The target is an AlpA family phage regulatory protein from Burkholderia, possibly a single domain of it.

Target sequence: MSSSQSIKGLRVPAVAEKLACSVRTVWHLAQNDPSFPKAVKLGARHTIFREDELDAWILARATPSRRS

Starting nanobody, numbered sequentially along the chain: QVQLVESGGGLVQTGGSLRLSCAASGRTESISTIGWFRQAPGKEREFVSSINWKDGRTFYANSVKGRFTISRDNAKNTVYLQMNSLKAEDTAVYYCAALARYITPSGKYGLEVYWGQGTQVTVSS

The two are predicted to dock like this:
Amino acid sequence: MSSSQSIKGLRVPAVAEKLACSVRTVWHLAQNDPSFPKAVKLGARHTIFREDELDAWILARATPSRRS
Amino acid sequence: QVQLVESGGGLVQTGGSLRLSCAASGRTESISTIGWFRQAPGKEREFVSSINWKDGRTFYANSVKGRFTISRDNAKNTVYLQMNSLKAEDTAVYYCAALARYITPSGKYGLEVYWGQGTQVTVSS
């Protein structure tokens, strides 16, 4: 019994798919939104974003339940 | 697909402490991250803290760093927010929220946020 506890890194196209937006929008957020997760550089041409940070960012932007 | 129930709110003096609990039920294996928000009267909801379900990595809003600690009981589907050094500006309804995967009957896959009902925290001077 076990599941991996690895932290998944997503390249920008996968980030765009997760956020339902364009690749251009992902770069815009990464460059201009101070709350957006910081890129992880694995080399000169390898940029990823941690999925756990993206999920936390998505949650932080969530709209609360309809107010009663 | 996921239900969340908060508890532990109440009245506390400035400088005091409270511990909030959030019990998750349903398809808890689908949770990616879970955390706390708060909303003071007349203000927008704000993020407080979150913890990743699998690896336990934590995140905090700057306004609560060093004072609040989020944790998860490995044996239970319960997340805690330990709130220390409370200030009047911490007065709010605190909501538990979880980001989880859902699967429709047609097998479609997506992400959804599930919310608890909220628990009131009041910090008196």

Every structure and outcome here is a model's prediction, and none has been checked by experiment.

The first design puts L99I into the binder's CDR3, and the starting nanobody, our baseline, is predicted to remain the better binder. Neither molecule can be placed reliably on the target, so there are no contacts to compare. Isoleucine is as hydrophobic as leucine but branches closer to the backbone, so shape may matter here.

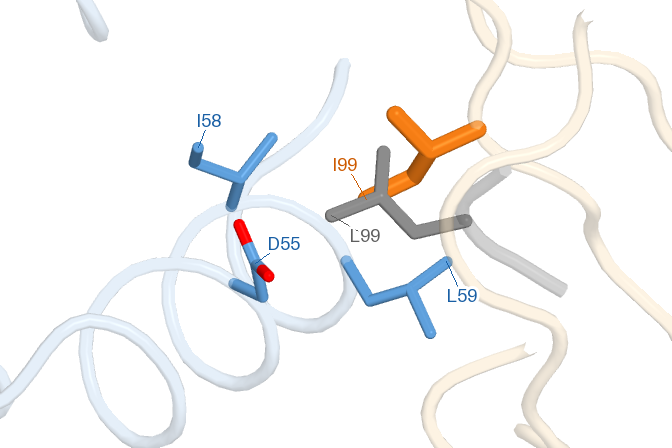
L99I near target Asp55, Ile58 and Leu59, with the old side chain in gray, the new one in orange and the target's residues in blue. Dashes in these pictures mark polar contacts in a single prediction; only those that persist from model to model count as bonds in the text.

In silico, L99S should lower affinity for the target. Serine replaces most of leucine's nonpolar bulk with a small hydroxyl group, which could remove useful packing. The binding mode remains uncertain, however, so this is only an inference from chemistry.

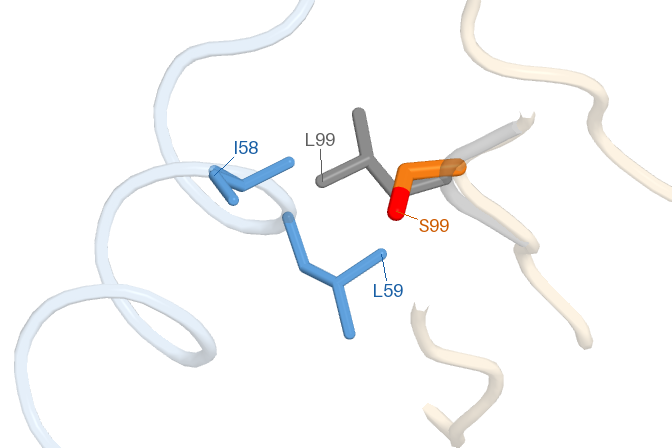
L99S near target Ile58 and Leu59, with the old binder laid onto the new pose.

The combination R57G+F59V+L99Q+V113I is expected to weaken the complex. It removes a positive charge and an aromatic ring from the binder's CDR2, while in CDR3 it makes position 99 polar and position 113 a little larger. Without a trustworthy pose, and with all of these changing together, no single substitution can be blamed.

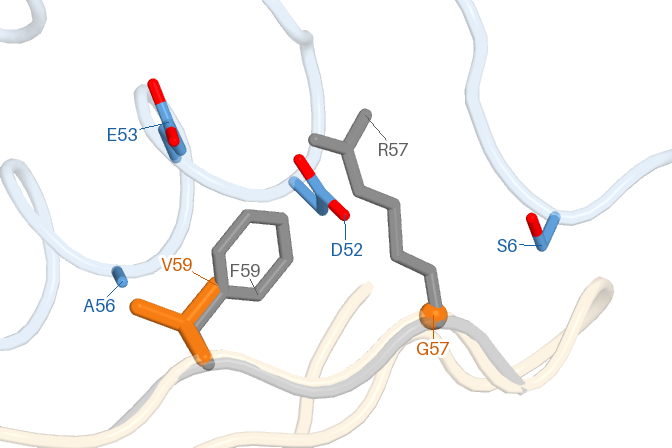
F59V and R57G near target Ser6, Asp52, Glu53 and Ala56, with the old binder laid onto the new pose.

With L99R, the baseline is again predicted to be the better binder, and the docking stays unresolved. Arginine is long and positively charged. A branched isomer, a small polar residue and a charged one have now each fallen short of the binder's Leu99, which suggests that both its shape and its hydrophobicity count.

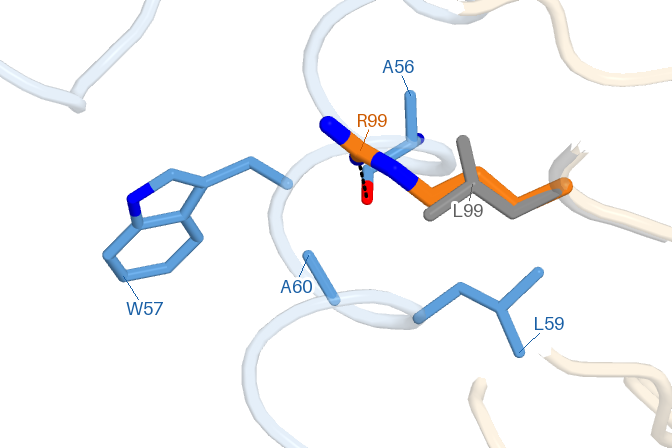
L99R near target Ala56, Trp57, Leu59 and Ala60, with the old binder laid onto the new pose.

In silico, I34Q+G35V+N52P+V113I should reduce affinity. The binder gains a polar group and extra bulk in CDR1, a rigid proline in CDR2 and a slightly bigger side chain in CDR3. Any of these could disturb a loop, but no dependable complex emerges to show which does. The baseline is still the starting sequence.

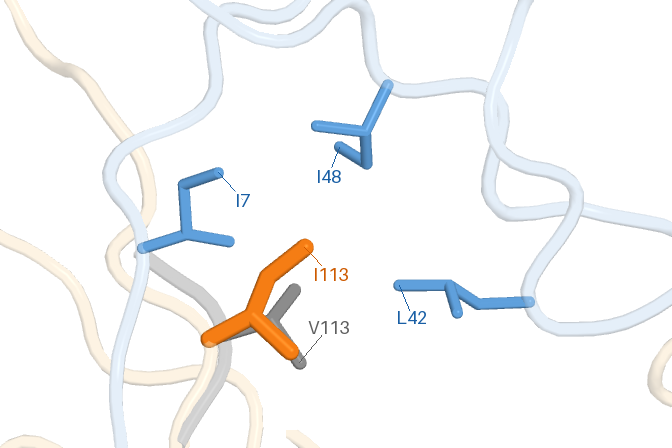
V113I near target Ile7, Leu42 and Ile48, with the old binder laid onto the new pose.

Y109E, in CDR3, is expected to strengthen the complex, and it becomes the baseline. The nanobody now takes up a credible position on the target, yet its Glu109 makes no consistent contact there. The contacts therefore do not explain the gain. Replacing the aromatic ring may act indirectly, through the conformation of the loop.

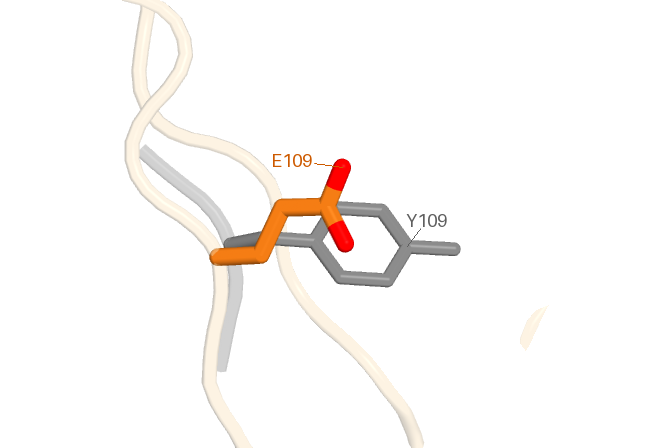
Y109E, with no target residue close enough to be drawn.

With D55Y in CDR2, the baseline is predicted to be outperformed by a wide margin, so the substitution is carried forward. The binder's Asp55 rested against target Ile7, but it also held a negative charge close to target Asp52. Tyrosine removes that pairing of like charges. It finds no stable contact of its own in this model, and a hydrogen bond from the binder's Ser32 to the target's Asp55 is lost. The likeliest source of the gain is thus relief of repulsion beside an acidic patch, which shows how a design can improve by shedding an unfavorable interaction.

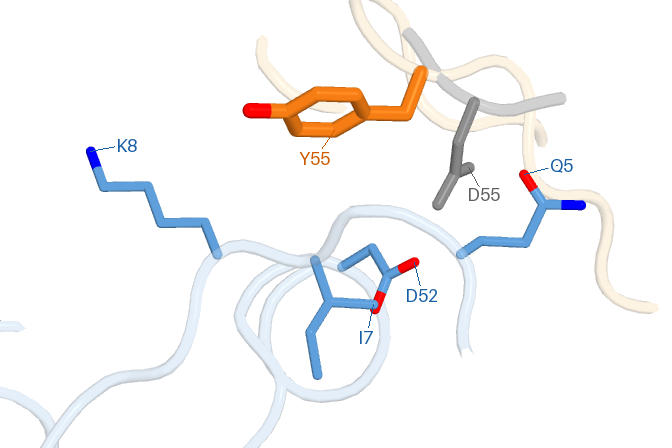
D55Y in the binder, near target Gln5, Ile7, Lys8 and Asp52.

In silico, N52Q should lower affinity sharply. The binder's Asn52 only grazes target Asp52, whereas glutamine, longer by a methylene group, presses against it. Hydrogen bonds appear from binder Ser32 to target Asp55 and from binder Tyr55 to the backbone of target Ser6, but binder Phe59 loses its packing against target Glu53. A plausible reading is that the longer side chain shifts CDR2 out of a better fit. Extra hydrogen bonds are no guarantee of a better design, and Asn52 stays.

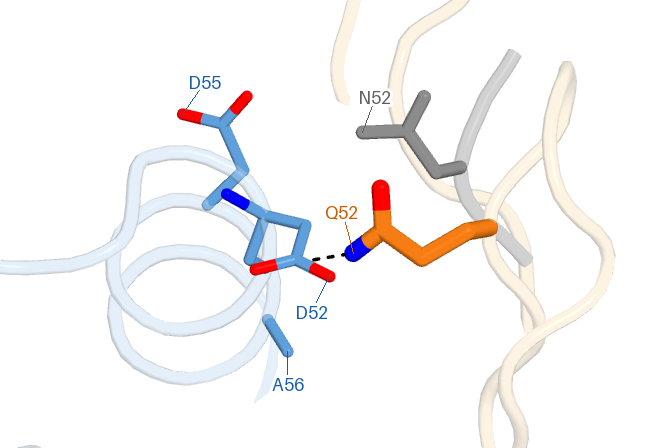
N52Q near target Asp52, Asp55 and Ala56.

E109K is expected to leave the strength of the complex about unchanged, so Glu109 is retained. Neither side chain engages the target consistently. Elsewhere, binder Tyr55 settles against target Ile7, and binder Arg101 is no longer close to the similarly charged target Lys18, with no net benefit. Since reversing the charge matters so little, the earlier gain at position 109 probably comes from replacing tyrosine with a flexible polar residue, whatever its sign.

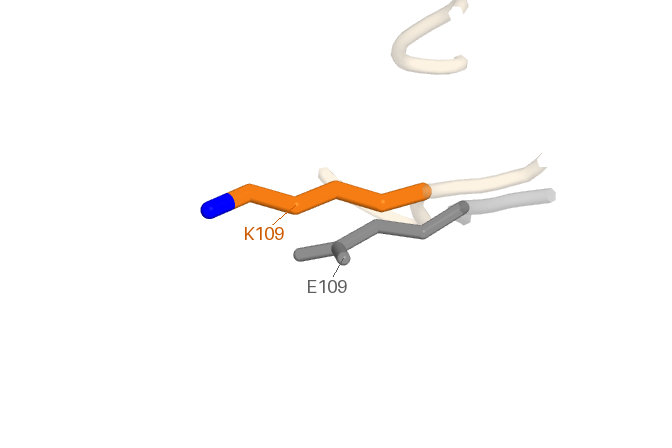
E109K, with no target residue near enough to appear.

If L111T is made in CDR3, the baseline is predicted to stay the better binder. The binder's Leu111 lightly brushes target Lys18 and Ile58, and the shorter, more polar threonine keeps neither contact. Binder Arg101 again parts from Lys18, but any relief of repulsion fails to compensate. Even light nonpolar contact seems worth keeping, and leucine suits both an isoleucine and the hydrocarbon stem of a lysine.

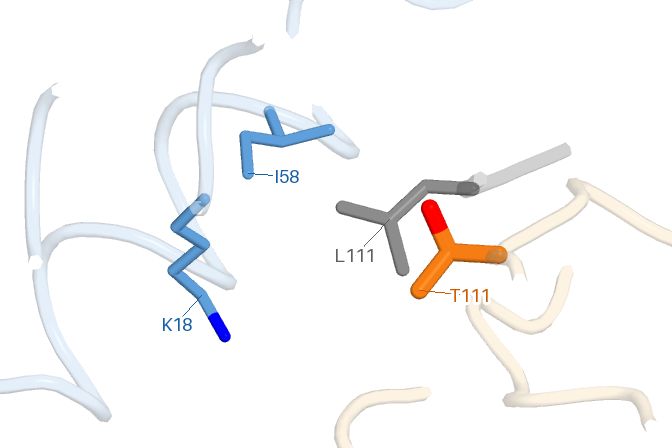
L111T near target Lys18 and Ile58.

In silico, S32L+I34V+K54R+R101S should raise affinity, and the whole set enters the baseline. In CDR1, Ser32 made only marginal contact with target Asp55, while Leu32 packs against it. Val34 skims target Leu59 just as Ile34 did, and neither lysine nor arginine at binder position 54 holds a contact. In CDR3, Ser101 removes the positive charge that lay near target Lys18.

Better packing and less repulsion are both reasonable explanations, but no design isolates either substitution. Recall also that Arg101 separated from Lys18 in the previous two designs without an overall improvement.

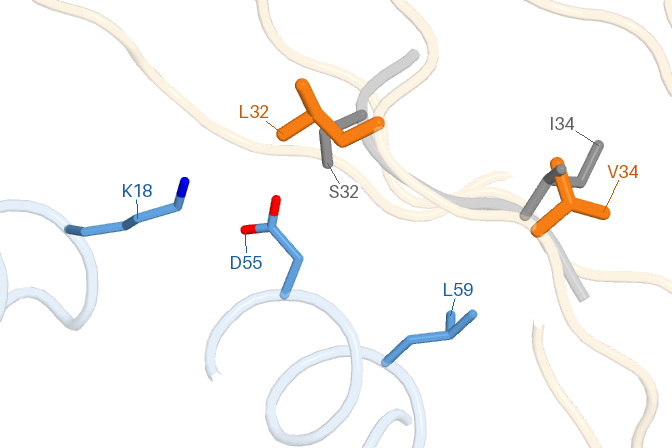
S32L and I34V, with target Lys18, Asp55 and Leu59.

G35Y+Y55Q+R57A+A98M is expected to weaken the complex greatly, and the binder no longer docks in a reliable way. The baseline's contacts show what is at stake. Its Gly35 and Ala98 just reach target Leu59, so tyrosine and methionine may be too large there. Its Tyr55 now rests on target Ser6. Its Arg57, although near the positive target Arg50, forms salt bridges with target Asp52 and Glu53 and packs against the latter, and alanine can supply neither that charge nor that reach. Crowding and lost charge pairing could both contribute, and the design is set aside.

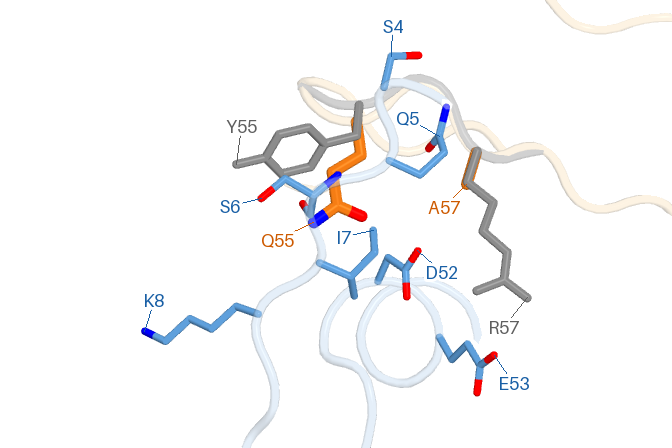
R57A and Y55Q near target Ser4 to Lys8, Asp52 and Glu53, with the variant laid onto the earlier design's pose.

With P105Y, the baseline is predicted to be roughly matched as a binder. Neither proline nor tyrosine at this CDR3 position makes lasting contact with the target. A large aromatic ring apparently offers little when it has no surface to meet, so Pro105 remains.

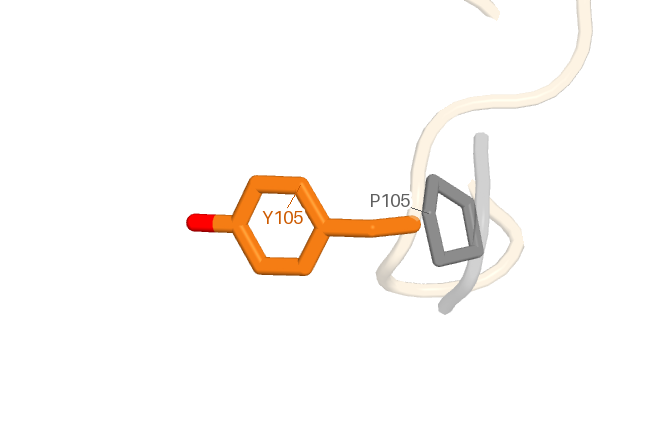
P105Y, with no target residue within drawing range.

In silico, T33W should cause a large drop in affinity. The binder's Thr33, in CDR1, packs against Asp55 and Leu59, which lie a turn apart on a target helix. With tryptophan, the model can no longer place the binder with confidence. Threonine probably fills the available space already, leaving no room for a bulky double ring, and it is kept.

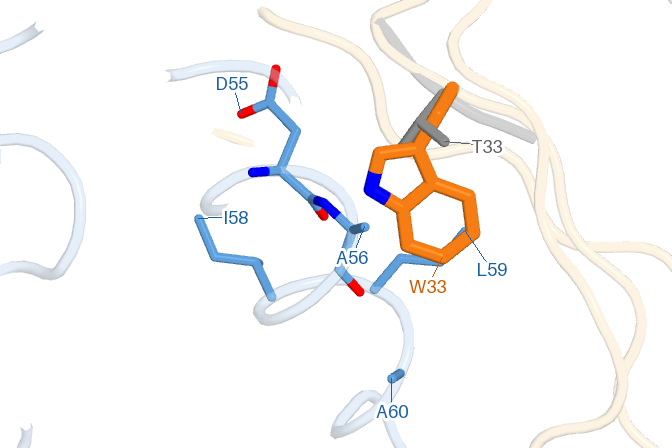
T33W near target Asp55, Ala56, Ile58, Leu59 and Ala60, with the variant laid onto the earlier design's pose.

V34A is expected to leave binding much as it is, and the baseline keeps Val34. Alanine, like valine, makes only glancing contact with target Leu59. Binder Asn52 now packs against target Asp52, and binder Tyr55 hydrogen-bonds to the backbone of target Ser6, but neither brings a clear advantage. Side-chain size at position 34 appears to matter little among these small nonpolar residues.

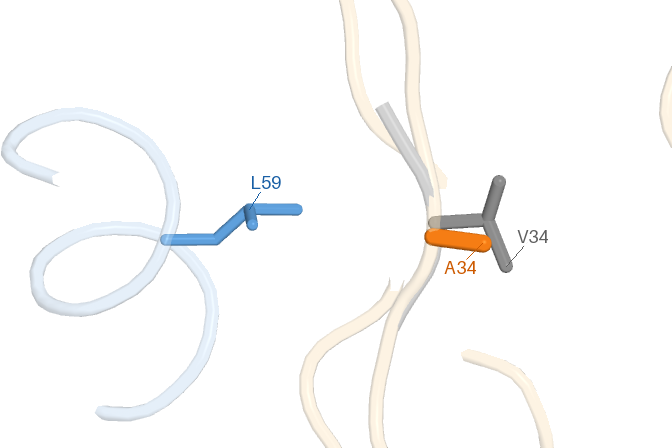
V34A near target Leu59.

If G35Q is introduced, the baseline is predicted to be by far the better binder. The binder's Gly35 lies at the edge of contact with target Leu59, and with glutamine the pose becomes unreliable. Here position 35 changes alone, so the loss can be assigned to it. The likely reason is that glycine leaves space that a side chain would block. This fits the earlier designs containing valine or tyrosine here, although both carried other substitutions.

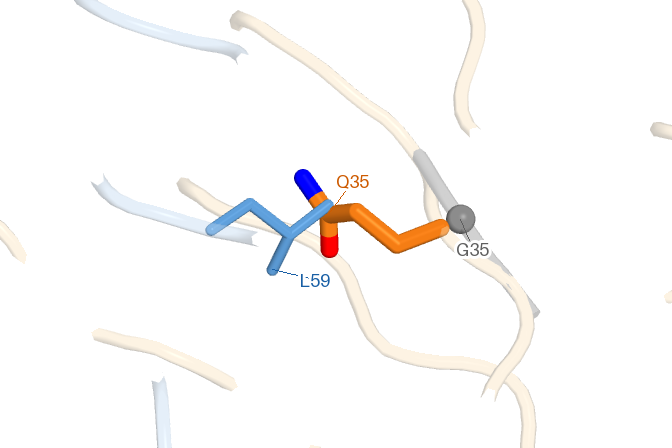
G35Q near target Leu59, with the variant laid onto the earlier design's pose.

The best design overall is S32L+I34V+K54R+D55Y+R101S+Y109E. It is predicted to bind far better than the starting nanobody, and its interface is modelled with moderate confidence.

Final sequence: QVQLVESGGGLVQTGGSLRLSCAASGRTESILTVGWFRQAPGKEREFVSSINWRYGRTFYANSVKGRFTISRDNAKNTVYLQMNSLKAEDTAVYYCAALASYITPSGKEGLEVYWGQGTQVTVSS

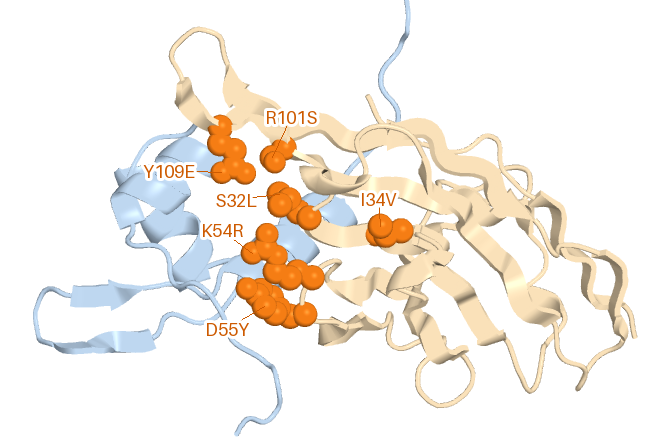
The whole final complex, with the target in pale blue, the binder in pale orange and the side chains that differ from the start as orange spheres.

The predictions favor a binder that fits closely around the target helix spanning Glu51 to Ala60, especially at Leu59. The binder's Leu99 covers target Asp55, Ile58 and Leu59, with Thr33 and Leu32 packing alongside and Gly35 apparently leaving room. Binder Leu111 adds nonpolar contact with target Lys18. Framework residues extend the surface: Phe37 meets target Leu59 and Ala60, Phe47 meets Ala60, and Arg45 and Trp115, with Val113 of CDR3, cover the target loop from Ala62 to Pro64. These last contacts come from the model alone, as none of those positions is varied by itself.

Facing the target's acidic Asp52 and Glu53, the predictions favor a neutral residue such as tyrosine at binder position 55 and the short Asn52. The modelled contacts also support a positive Arg57 and an aromatic Phe59 in the binder. Position 109 does better with glutamate or lysine than with tyrosine, even though Glu109 ends up near the like charge of target Glu51, while positions 34 and 105 show some tolerance. The changes to avoid are added bulk at binder positions 33 and 35, a longer side chain at 52, a negative charge at 55, and replacement of the leucines at 99 and 111.